# Reading a nanobody interface with a HicB-like antitoxin

The target is a HicB-like antitoxin domain-containing protein from an Acidobacteriota bacterium, and its sequence here may cover only one domain.

Target sequence: MQLHAVQVPVSAPVLVECIFWPEDDAWKGASQELSLSVHGSNFEETKRNMEAALQIYIQSVLHNHKTRQRKRD

Starting binder, a 120-residue nanobody (VHH): EVQLVESGGGVVQPGGSLRLSCAASGFTISDTSVYWYRQAAGIERELIAVIDRKGSILYVDSVKGRFTISRDNSENTMYLQMNSLRAEDTGLYYCAKDVRLGSPFDSNIWGQGTLVTVSS

This is the structural model for those sequences.
Amino acid sequence: MQLHAVQVPVSAPVLVECIFWPEDDAWKGASQELSLSVHGSNFEETKRNMEAALQIYIQSVLHNHKTRQRKRD
Amino acid sequence: EVQLVESGGGVVQPGGSLRLSCAASGFTISDTSVYWYRQAAGIERELIAVIDRKGSILYVDSVKGRFTISRDNSENTMYLQMNSLRAEDTGLYYCAKDVRLGSPFDSNIWGQGTLVTVSS
Repeated sequence: MQLHAVQVPVSAPVLVECIFWPEDDAWKGASQELSLSVHGSNFEETKRNMEAALQIYIQSVLHNHKTRQRKRD
Repeated sequence: EVQLVESGGGVVQPGGSLRLSCAASGFTISDTSVYWYRQAAGIERELIAVIDRKGSILYVDSVKGRFTISRDNSENTMYLQMNSLRAEDTGLYYCAKDVRLGSPFDSNIWGQGTLVTVSS
């Protein structure tokens, strides 16, 4: 019997509640649950920046989980 | 050195009031956006109020109508007046100075926090 180790790609839509507001001639966005914040020059740019930040955050969480699972000492 | 020091926390009964102070040093409090956050045990810090350089003010819905942010530029100090306090307002209260980083995330400079306990 032989083990087959393969990479399996995953795509899962995730809804994250964010708040957005104008501040000092710019815009801020935040996810309270995830403790993330971003800024931009207008609402649309700030929302795009939040989307990008959430992608990076989610990838880092998965990476950190895999690292912790491999270390038991 | 940029520093924020919160004070005025304590124990109050539901329906009570507290006034928190945030003393700033190393910067002028009106030159930046400053925030109040709170943190209940076991969860992330939650933004609750903002005052920006122009004096524009924002509250999250859970505190709107009960809390009032203000600042006194002559004392370089920000305040949070908290009225009609509820048990769910219990937590560690932080003031923060806005620091805008590049991408992807902004960050803040934080005070040490002041504890508010609302219990009967």

All structures and effects on binding below are computational predictions, not measurements. Residues are numbered sequentially along each chain, not by an antibody scheme.

The site combined an acidic stretch, Glu23, Asp24 and Asp25, with the hydrophobic strand residues Ile19 and Trp21. It also took in the positive Lys28, a strand running through Ser37, Val38 and His39, and a helix bearing Ala53.

In the starting nanobody, Ser33 and Tyr35 of the first binding loop, CDR1, met the acidic stretch, as did Asp52, Arg53 and Lys54 of CDR2. Binder Leu47, Val50 and Leu58 lay against target Trp21, while CDR3 reached the target's Glu23, Lys28, His39 strand and helix. Each design was made from the current lead, the best sequence up to that point, and compared with it.

## 1. Arg53Tyr

Arg53Tyr was predicted to disfavor complex formation. In the starting design, this CDR2 arginine packed against target Asp24 and held it through a salt bridge and a backbone hydrogen bond. The variant could not be placed reliably, so its contacts were unknown, but loss of the positive charge was a plausible cause. The starting design remained the current lead.

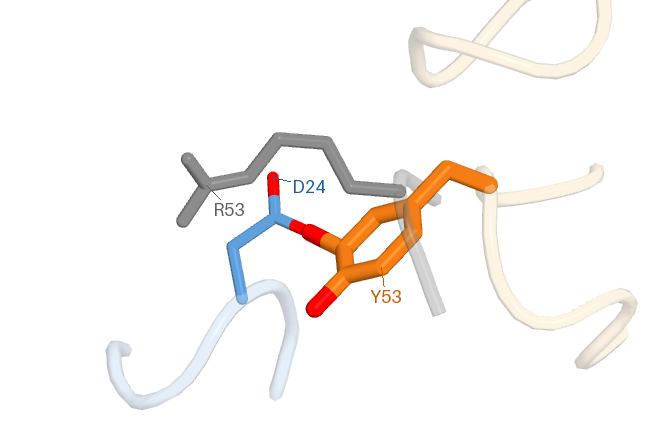
Arg53Tyr beside target Asp24, with the old side chain in gray, the new one in orange and the target in blue. Here and below, any dashes link polar atoms that lie close in one sampled model; only those that persist from model to model count as bonds in the text.

## 2. Asp52Tyr and Arg53His

Applied to the current lead, Asp52Tyr with Arg53His strongly disfavored predicted binding, and neither was kept. Binder Asp52 had touched target Asp24 and hydrogen-bonded to its backbone, despite their like charges. No dependable pose emerged for the variant. Adjacent rings may have crowded the target loop, and a mostly neutral histidine would replace arginine's charge poorly.

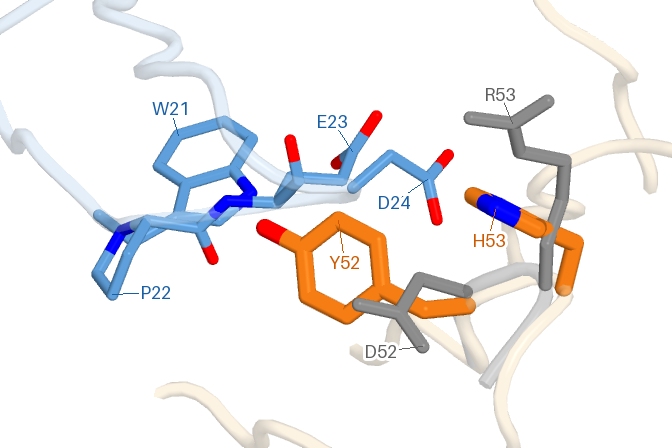
Asp52Tyr and Arg53His laid onto the earlier design's pose, near target Trp21 through Asp24.

## 3. Tyr35Arg and Asp106Lys

According to the model, Tyr35Arg with Asp106Lys likely diminished binding, so the pair was set aside. Binder Tyr35 had hydrogen-bonded to target Glu23. In CDR3, Asp106 had formed a salt bridge with target Lys28 and hydrogen bonds with Ser37 and His39. A lysine there could repel Lys28, but the new arrangement was uncertain, and the loss could not be assigned to either change.

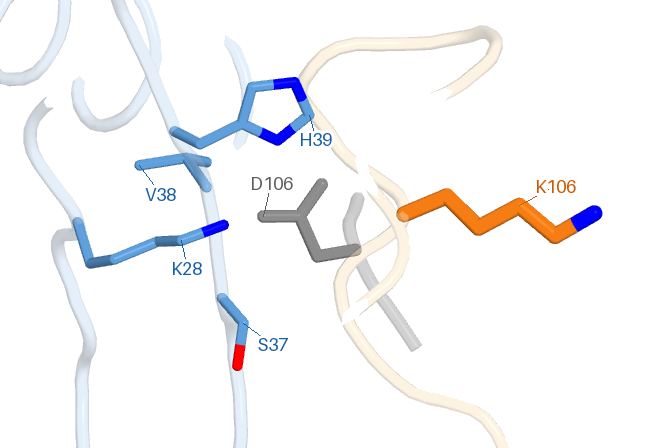
Asp106Lys with target Lys28, Ser37, Val38 and His39.

## 4. Asp52Asn

The model suggested that Asp52Asn hindered recognition of the target, and the change was dropped. Asparagine is about the size of aspartate and should have relieved the repulsion from target Asp24. Yet the variant had no reliable pose, and the earlier contacts did not explain the result.

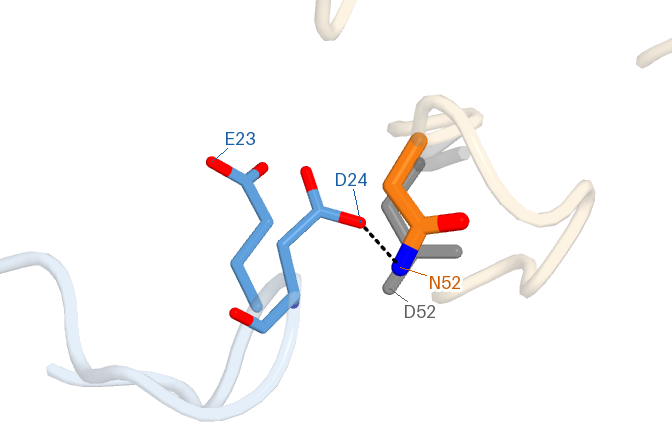
Asp52Asn next to target Glu23 and Asp24.

## 5. Ser33Tyr

The Ser33Tyr variant was one to drop, predicted to bind far worse. The small CDR1 serine had hydrogen-bonded to target Glu23 and Asp24. Tyrosine also carries a hydroxyl, but at the far end of a rigid ring. Its position was unresolved, though it probably could not fit where serine had.

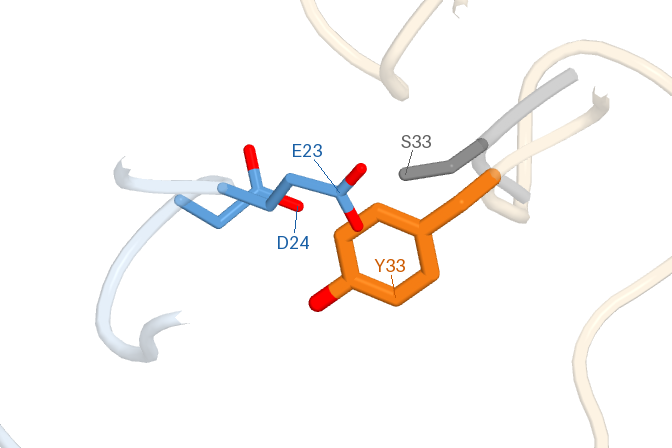
Ser33Tyr with target Glu23 and Asp24.

## 6. Asp52Arg and Arg53His

Asp52Arg with Arg53His was computed to disfavor complex formation sharply, and the current lead stood. The pair removed a negative charge near target Asp24 and effectively moved the binder's arginine back one position. With no trustworthy pose, any reading was tentative, but a charge that suits an acidic surface may still fail through bulk or placement.

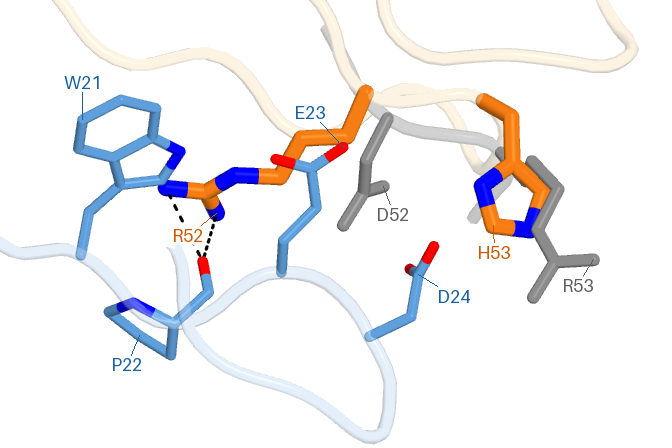
Asp52Arg and Arg53His alongside target Trp21, Pro22, Glu23 and Asp24.

## 7. Ser33Lys and Asp52Ser

Introduced into the current lead, Ser33Lys with Asp52Ser disfavored modelled binding and was not retained. Both original binder residues had hydrogen-bonded to the target's acidic stretch. Their replacements improved the charge match on paper but could not be located with confidence. Lysine may have been too long for serine's close contacts, although its effect was not isolated.

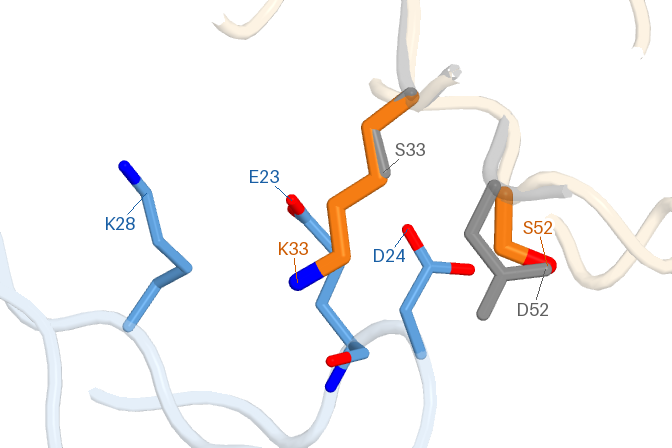
Ser33Lys and Asp52Ser laid onto the earlier design's pose, with target Glu23, Asp24 and Lys28.

## 8. Arg53Asp

By the model's account, Arg53Asp likely diminished binding greatly, and it was discarded. It reversed the charge of the binder residue that had paired with target Asp24. The resulting geometry was uncertain, but turning attraction into repulsion would fit a large loss.

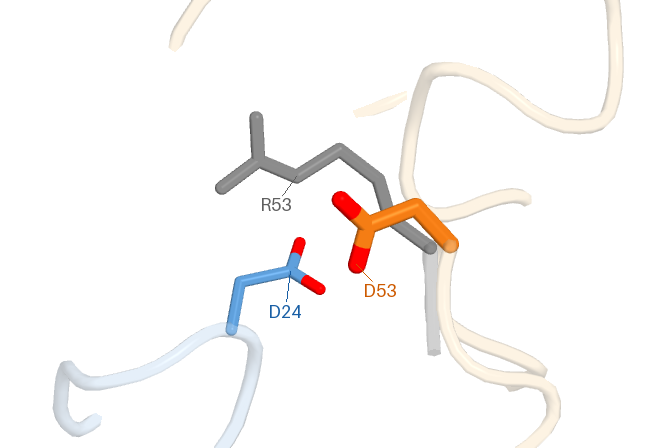
Arg53Asp laid onto the earlier design's pose, beside target Asp24.

## 9. Tyr35Thr

The model indicated that Tyr35Thr hindered recognition, so tyrosine stayed. This CDR1 residue had both packed against target Glu23 and hydrogen-bonded to it. Threonine retained a hydroxyl but was probably too short to deliver it, an inference with no reliable structure to confirm it.

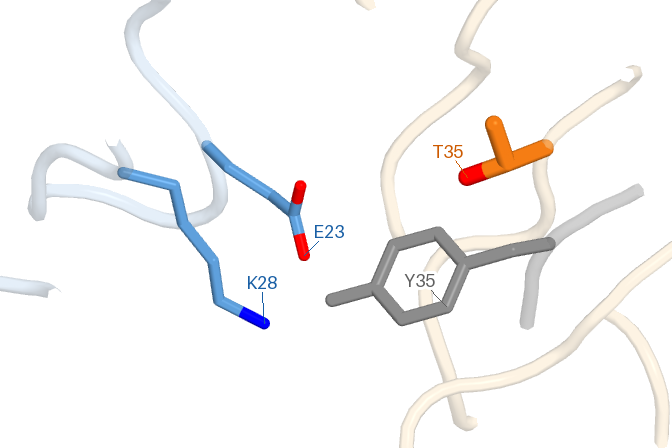
Tyr35Thr near target Glu23 and Lys28.

## 10. Asp52His and Gly102Glu

The variant carrying Asp52His and Gly102Glu was rejected, with much weaker binding expected. Binder Asp52 had contacted target Asp24, whereas Gly102 in CDR3 had no consistent partner. The variant settled into no convincing pose. Histidine might have crowded the acidic loop, or replacing glycine might have restricted the shape of CDR3.

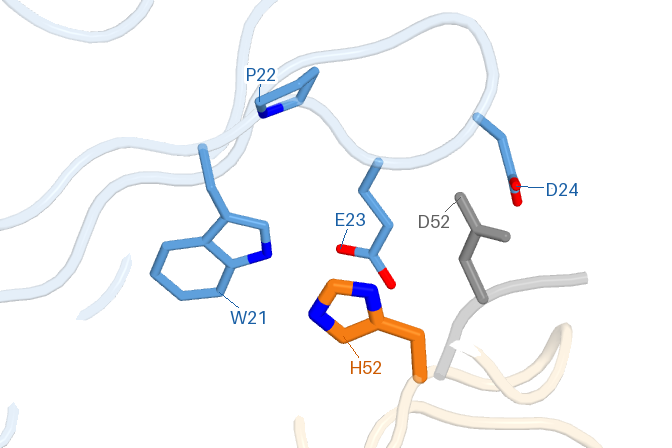
Asp52His with target Trp21 through Asp24.

## 11. Leu58Met

Leu58Met was predicted to favor complex formation, and this design became the current lead. Both side chains at this CDR2 position rested against target Trp21, and binder Val50 now also touched target Glu23. Methionine is longer and more flexible than leucine, and it may have adapted better to the broad indole ring.

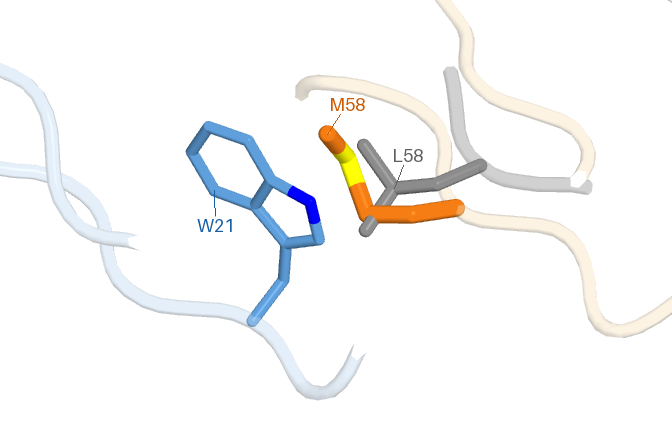
Leu58Met beside target Trp21.

## 12. Arg53Asn

Applied to the current lead, now carrying Met58, Arg53Asn strongly disfavored predicted binding and was dropped. Asparagine can donate hydrogen bonds but cannot reproduce arginine's salt bridge to target Asp24. Its contacts could not be established, but the result again suggested that arginine's charge or reach mattered.

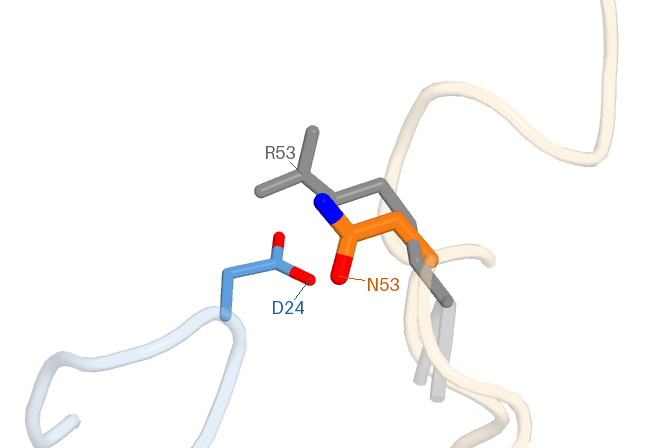
Arg53Asn next to target Asp24.

## 13. Val50Tyr and Arg53Thr

From what the model showed, Val50Tyr with Arg53Thr likely diminished binding, and neither was carried forward. In CDR2, Tyr50 preserved valine's packing with target Trp21 and Glu23 and added a hydrogen bond to the Pro22 backbone. Binder Thr53 hydrogen-bonded to target Asp24, but the salt bridge was gone.

Elsewhere, binder Glu44 gained contact with target Gln32 and Glu33, and the backbone of binder Lys54 bonded to Asp24, while Met58 lost its hold on Trp21. The losses apparently outweighed the gains, though neither change could be blamed alone.

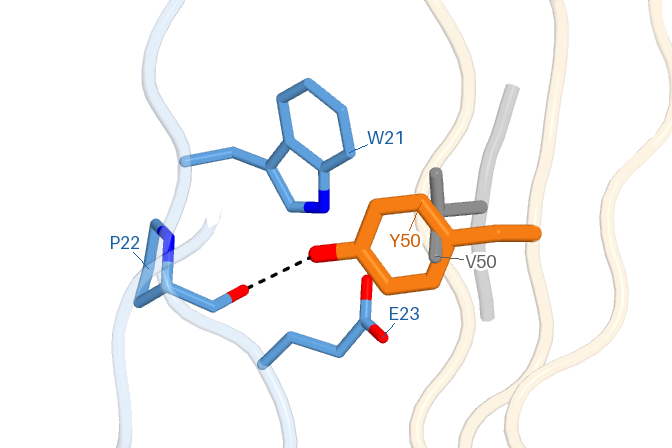
Val50Tyr with target Trp21, Pro22 and Glu23.

## 14. Pro104Tyr

The model suggested that Pro104Tyr enhanced recognition of the target. This CDR3 proline had touched target Ala53 in the starting design but had no steady contact in the current lead. Tyrosine packed against target Val38, Asn49 and Ala52 and made a backbone-to-backbone hydrogen bond with His39. In the binder's framework, Glu44 gained contact with target Gln32 and Glu33, and Leu47 with Ile19.

The ring probably filled space between strand and helix, and replacing proline also freed a backbone NH for hydrogen bonding. Tyr104 joined Met58 in the current lead.

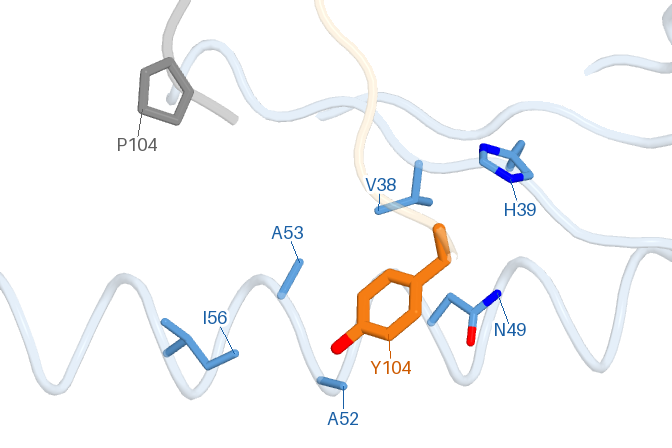
Pro104Tyr, with the old binder laid onto the new pose, among target Val38, His39, Asn49, Ala52, Ala53 and Ile56.

## 15. Tyr104Phe

The Tyr104Phe variant brought no clear gain or loss in predicted binding. Phenylalanine kept the packing and the backbone pairing, adding contact with target Ala53 and a further hydrogen bond from its backbone to His39. The hydroxyl therefore seemed dispensable. The current lead retained Tyr104.

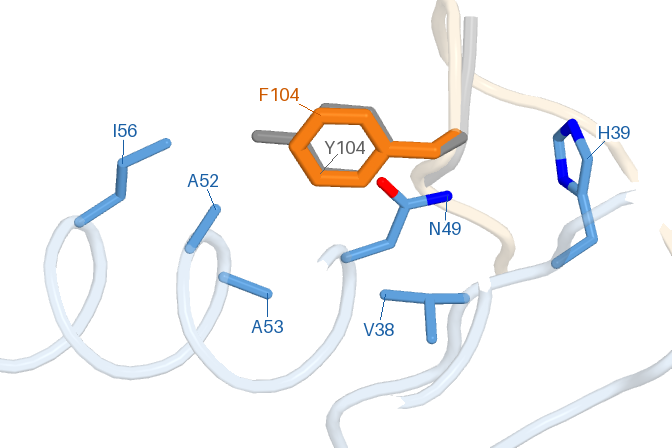
Tyr104Phe among target Val38, His39, Asn49, Ala52, Ala53 and Ile56.

## 16. Arg53Tyr

Arg53Tyr, now made alongside Met58 and Tyr104, was computed to disfavor complex formation and was not kept. Unlike in design 1, its contacts could be read. Tyrosine retained the packing and backbone hydrogen bond with target Asp24 but lacked the salt bridge, supporting a role for charge. Binder Glu44 also lost contact with target Gln32, and Leu47 with Ile19.

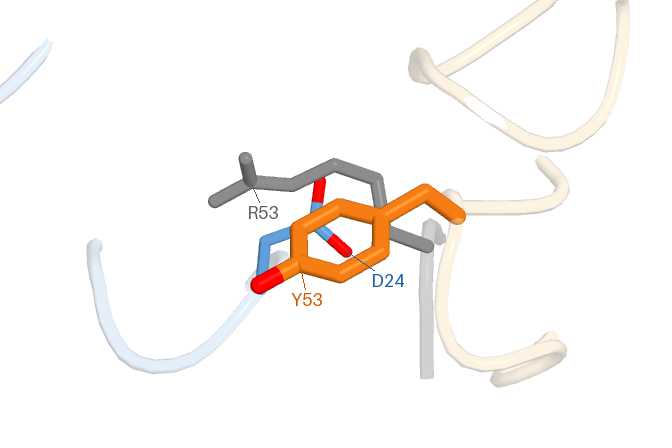
Arg53Tyr with target Asp24.

## 17. Val50Tyr and Arg100Val

Made in the current lead, Val50Tyr with Arg100Val heavily disfavored modelled binding, and both were discarded. Binder Tyr50 again bonded to the backbone of target Pro22. In CDR3, Arg100 had lain against target His39, which valine only grazed, and removing its like charge near target Lys28 evidently did not compensate.

Binder Asp52 lost contact with target Glu23, and Met58 again parted from Trp21. That recurrence hinted that Tyr50 displaced Met58, although Val50Tyr was never tested alone.

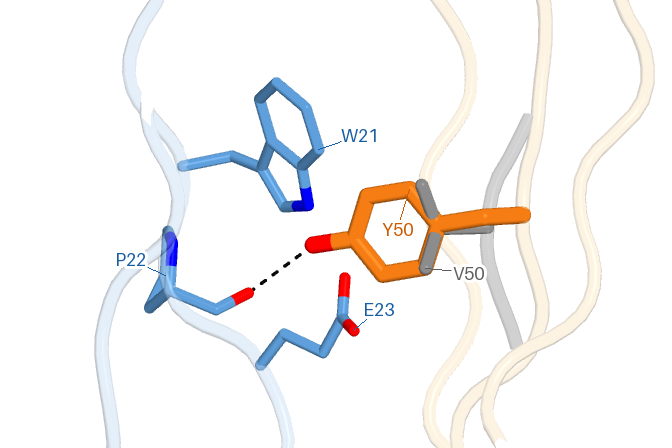
Val50Tyr beside target Trp21, Pro22 and Glu23.

## 18. Asp52Thr and Phe105Leu

According to the model, Asp52Thr with Phe105Leu likely enhanced binding, and both entered the current lead. Binder Thr52 still packed against target Glu23 and Asp24, and it hydrogen-bonded to the Asp24 side chain in place of the backbone, without the repulsion. In CDR3, Phe105 had packed against target Ala53 and Ile56, whereas leucine only brushed Ala53 and the His39 strand.

Binder Lys54 gained packing with Asp24, while Ser33 and the Arg53 backbone lost hydrogen bonds to it, and Val50 lost contact with target Trp21. Threonine's compact hydroxyl side chain offered a plausible explanation, but neither change was isolated. Removing the charge had not been enough in Asp52Asn.

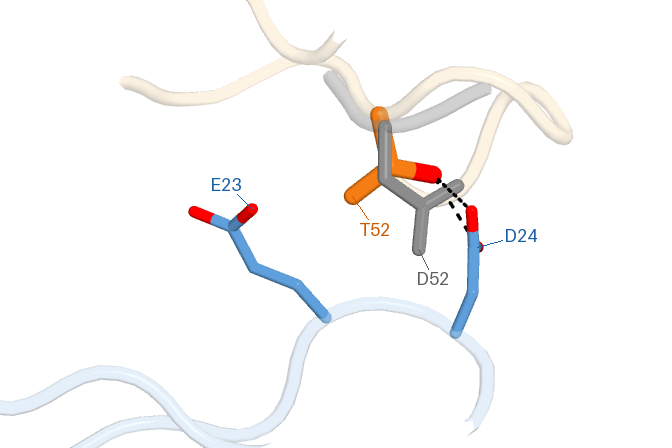
Asp52Thr with target Glu23 and Asp24.

## 19. Lys54Arg and Arg100Lys

The model suggested that Lys54Arg with Arg100Lys left recognition essentially unaffected. Binder Arg54 kept the contacts with target Asp24 and the salt bridge to Asp25, while Lys100 lay against target His39 as arginine had. Either long, positive side chain seemed to serve, at least in this combination, and the current lead was unchanged.

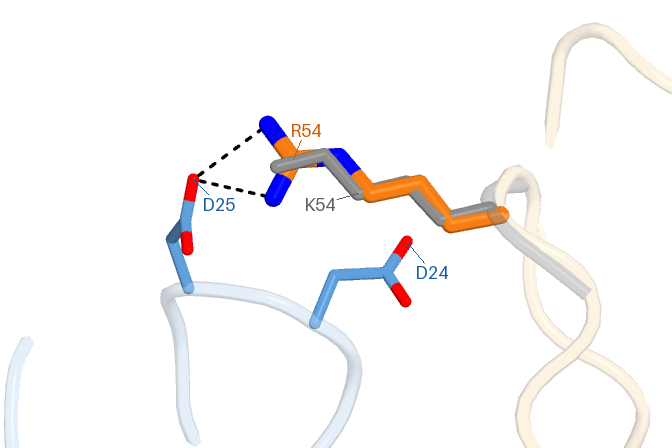
Lys54Arg beside target Asp24 and Asp25.

## The resulting nanobody

Design 18 was the best overall, carrying Asp52Thr, Leu58Met, Pro104Tyr and Phe105Leu. It ranked far above the start in predicted binding, with moderate confidence in its modelled interface.

Final sequence: EVQLVESGGGVVQPGGSLRLSCAASGFTISDTSVYWYRQAAGIERELIAVITRKGSIMYVDSVKGRFTISRDNSENTMYLQMNSLRAEDTGLYYCAKDVRLGSYLDSNIWGQGTLVTVSS

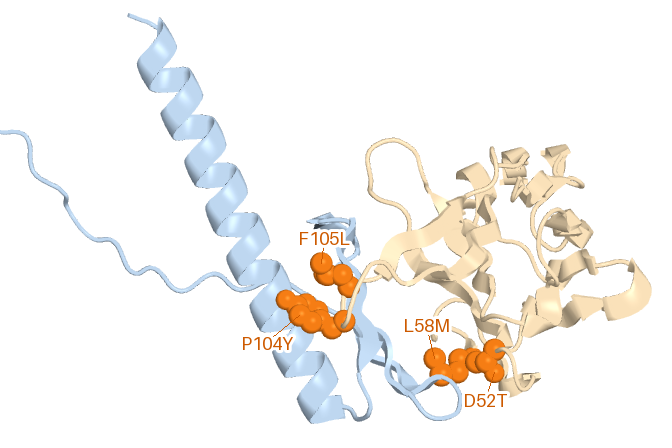
The whole final complex, with the target in pale blue, the binder in pale orange and the side chains that differ from the start as orange spheres.

## What this target wants from a binder

At the target's acidic stretch, the predictions favored well-placed hydrogen-bond donors: a small Ser33 and a longer Tyr35 for Glu23, and a compact Thr52 for Asp24, though threonine was tested only alongside Leu105. A positive residue at binder position 54 paired with target Asp25. Every design that replaced Arg53 fared worse, so arginine remained the preferred choice, although it showed no steady contact in the final complex.

On the less polar surfaces, the predictions favored a flexible Met58 against target Trp21 and an aromatic ring, tyrosine or phenylalanine, at binder position 104 against target Val38 and Asn49. A long side chain at binder position 100 covered target His39, and the negative Asp106 linked target Lys28 with the strand from Ser37 to His39.

The predictions argued against tyrosine at binder position 33, threonine at 35, asparagine at 52, and neutral or acidic residues at 53. With less certainty, because they came in paired changes, they also discouraged lysine at 33 or 106, tyrosine at 50, bulky residues at 52 and valine at 100. Extra positive charge did not by itself appear to help at this acidic site, where side-chain size and placement also had to fit.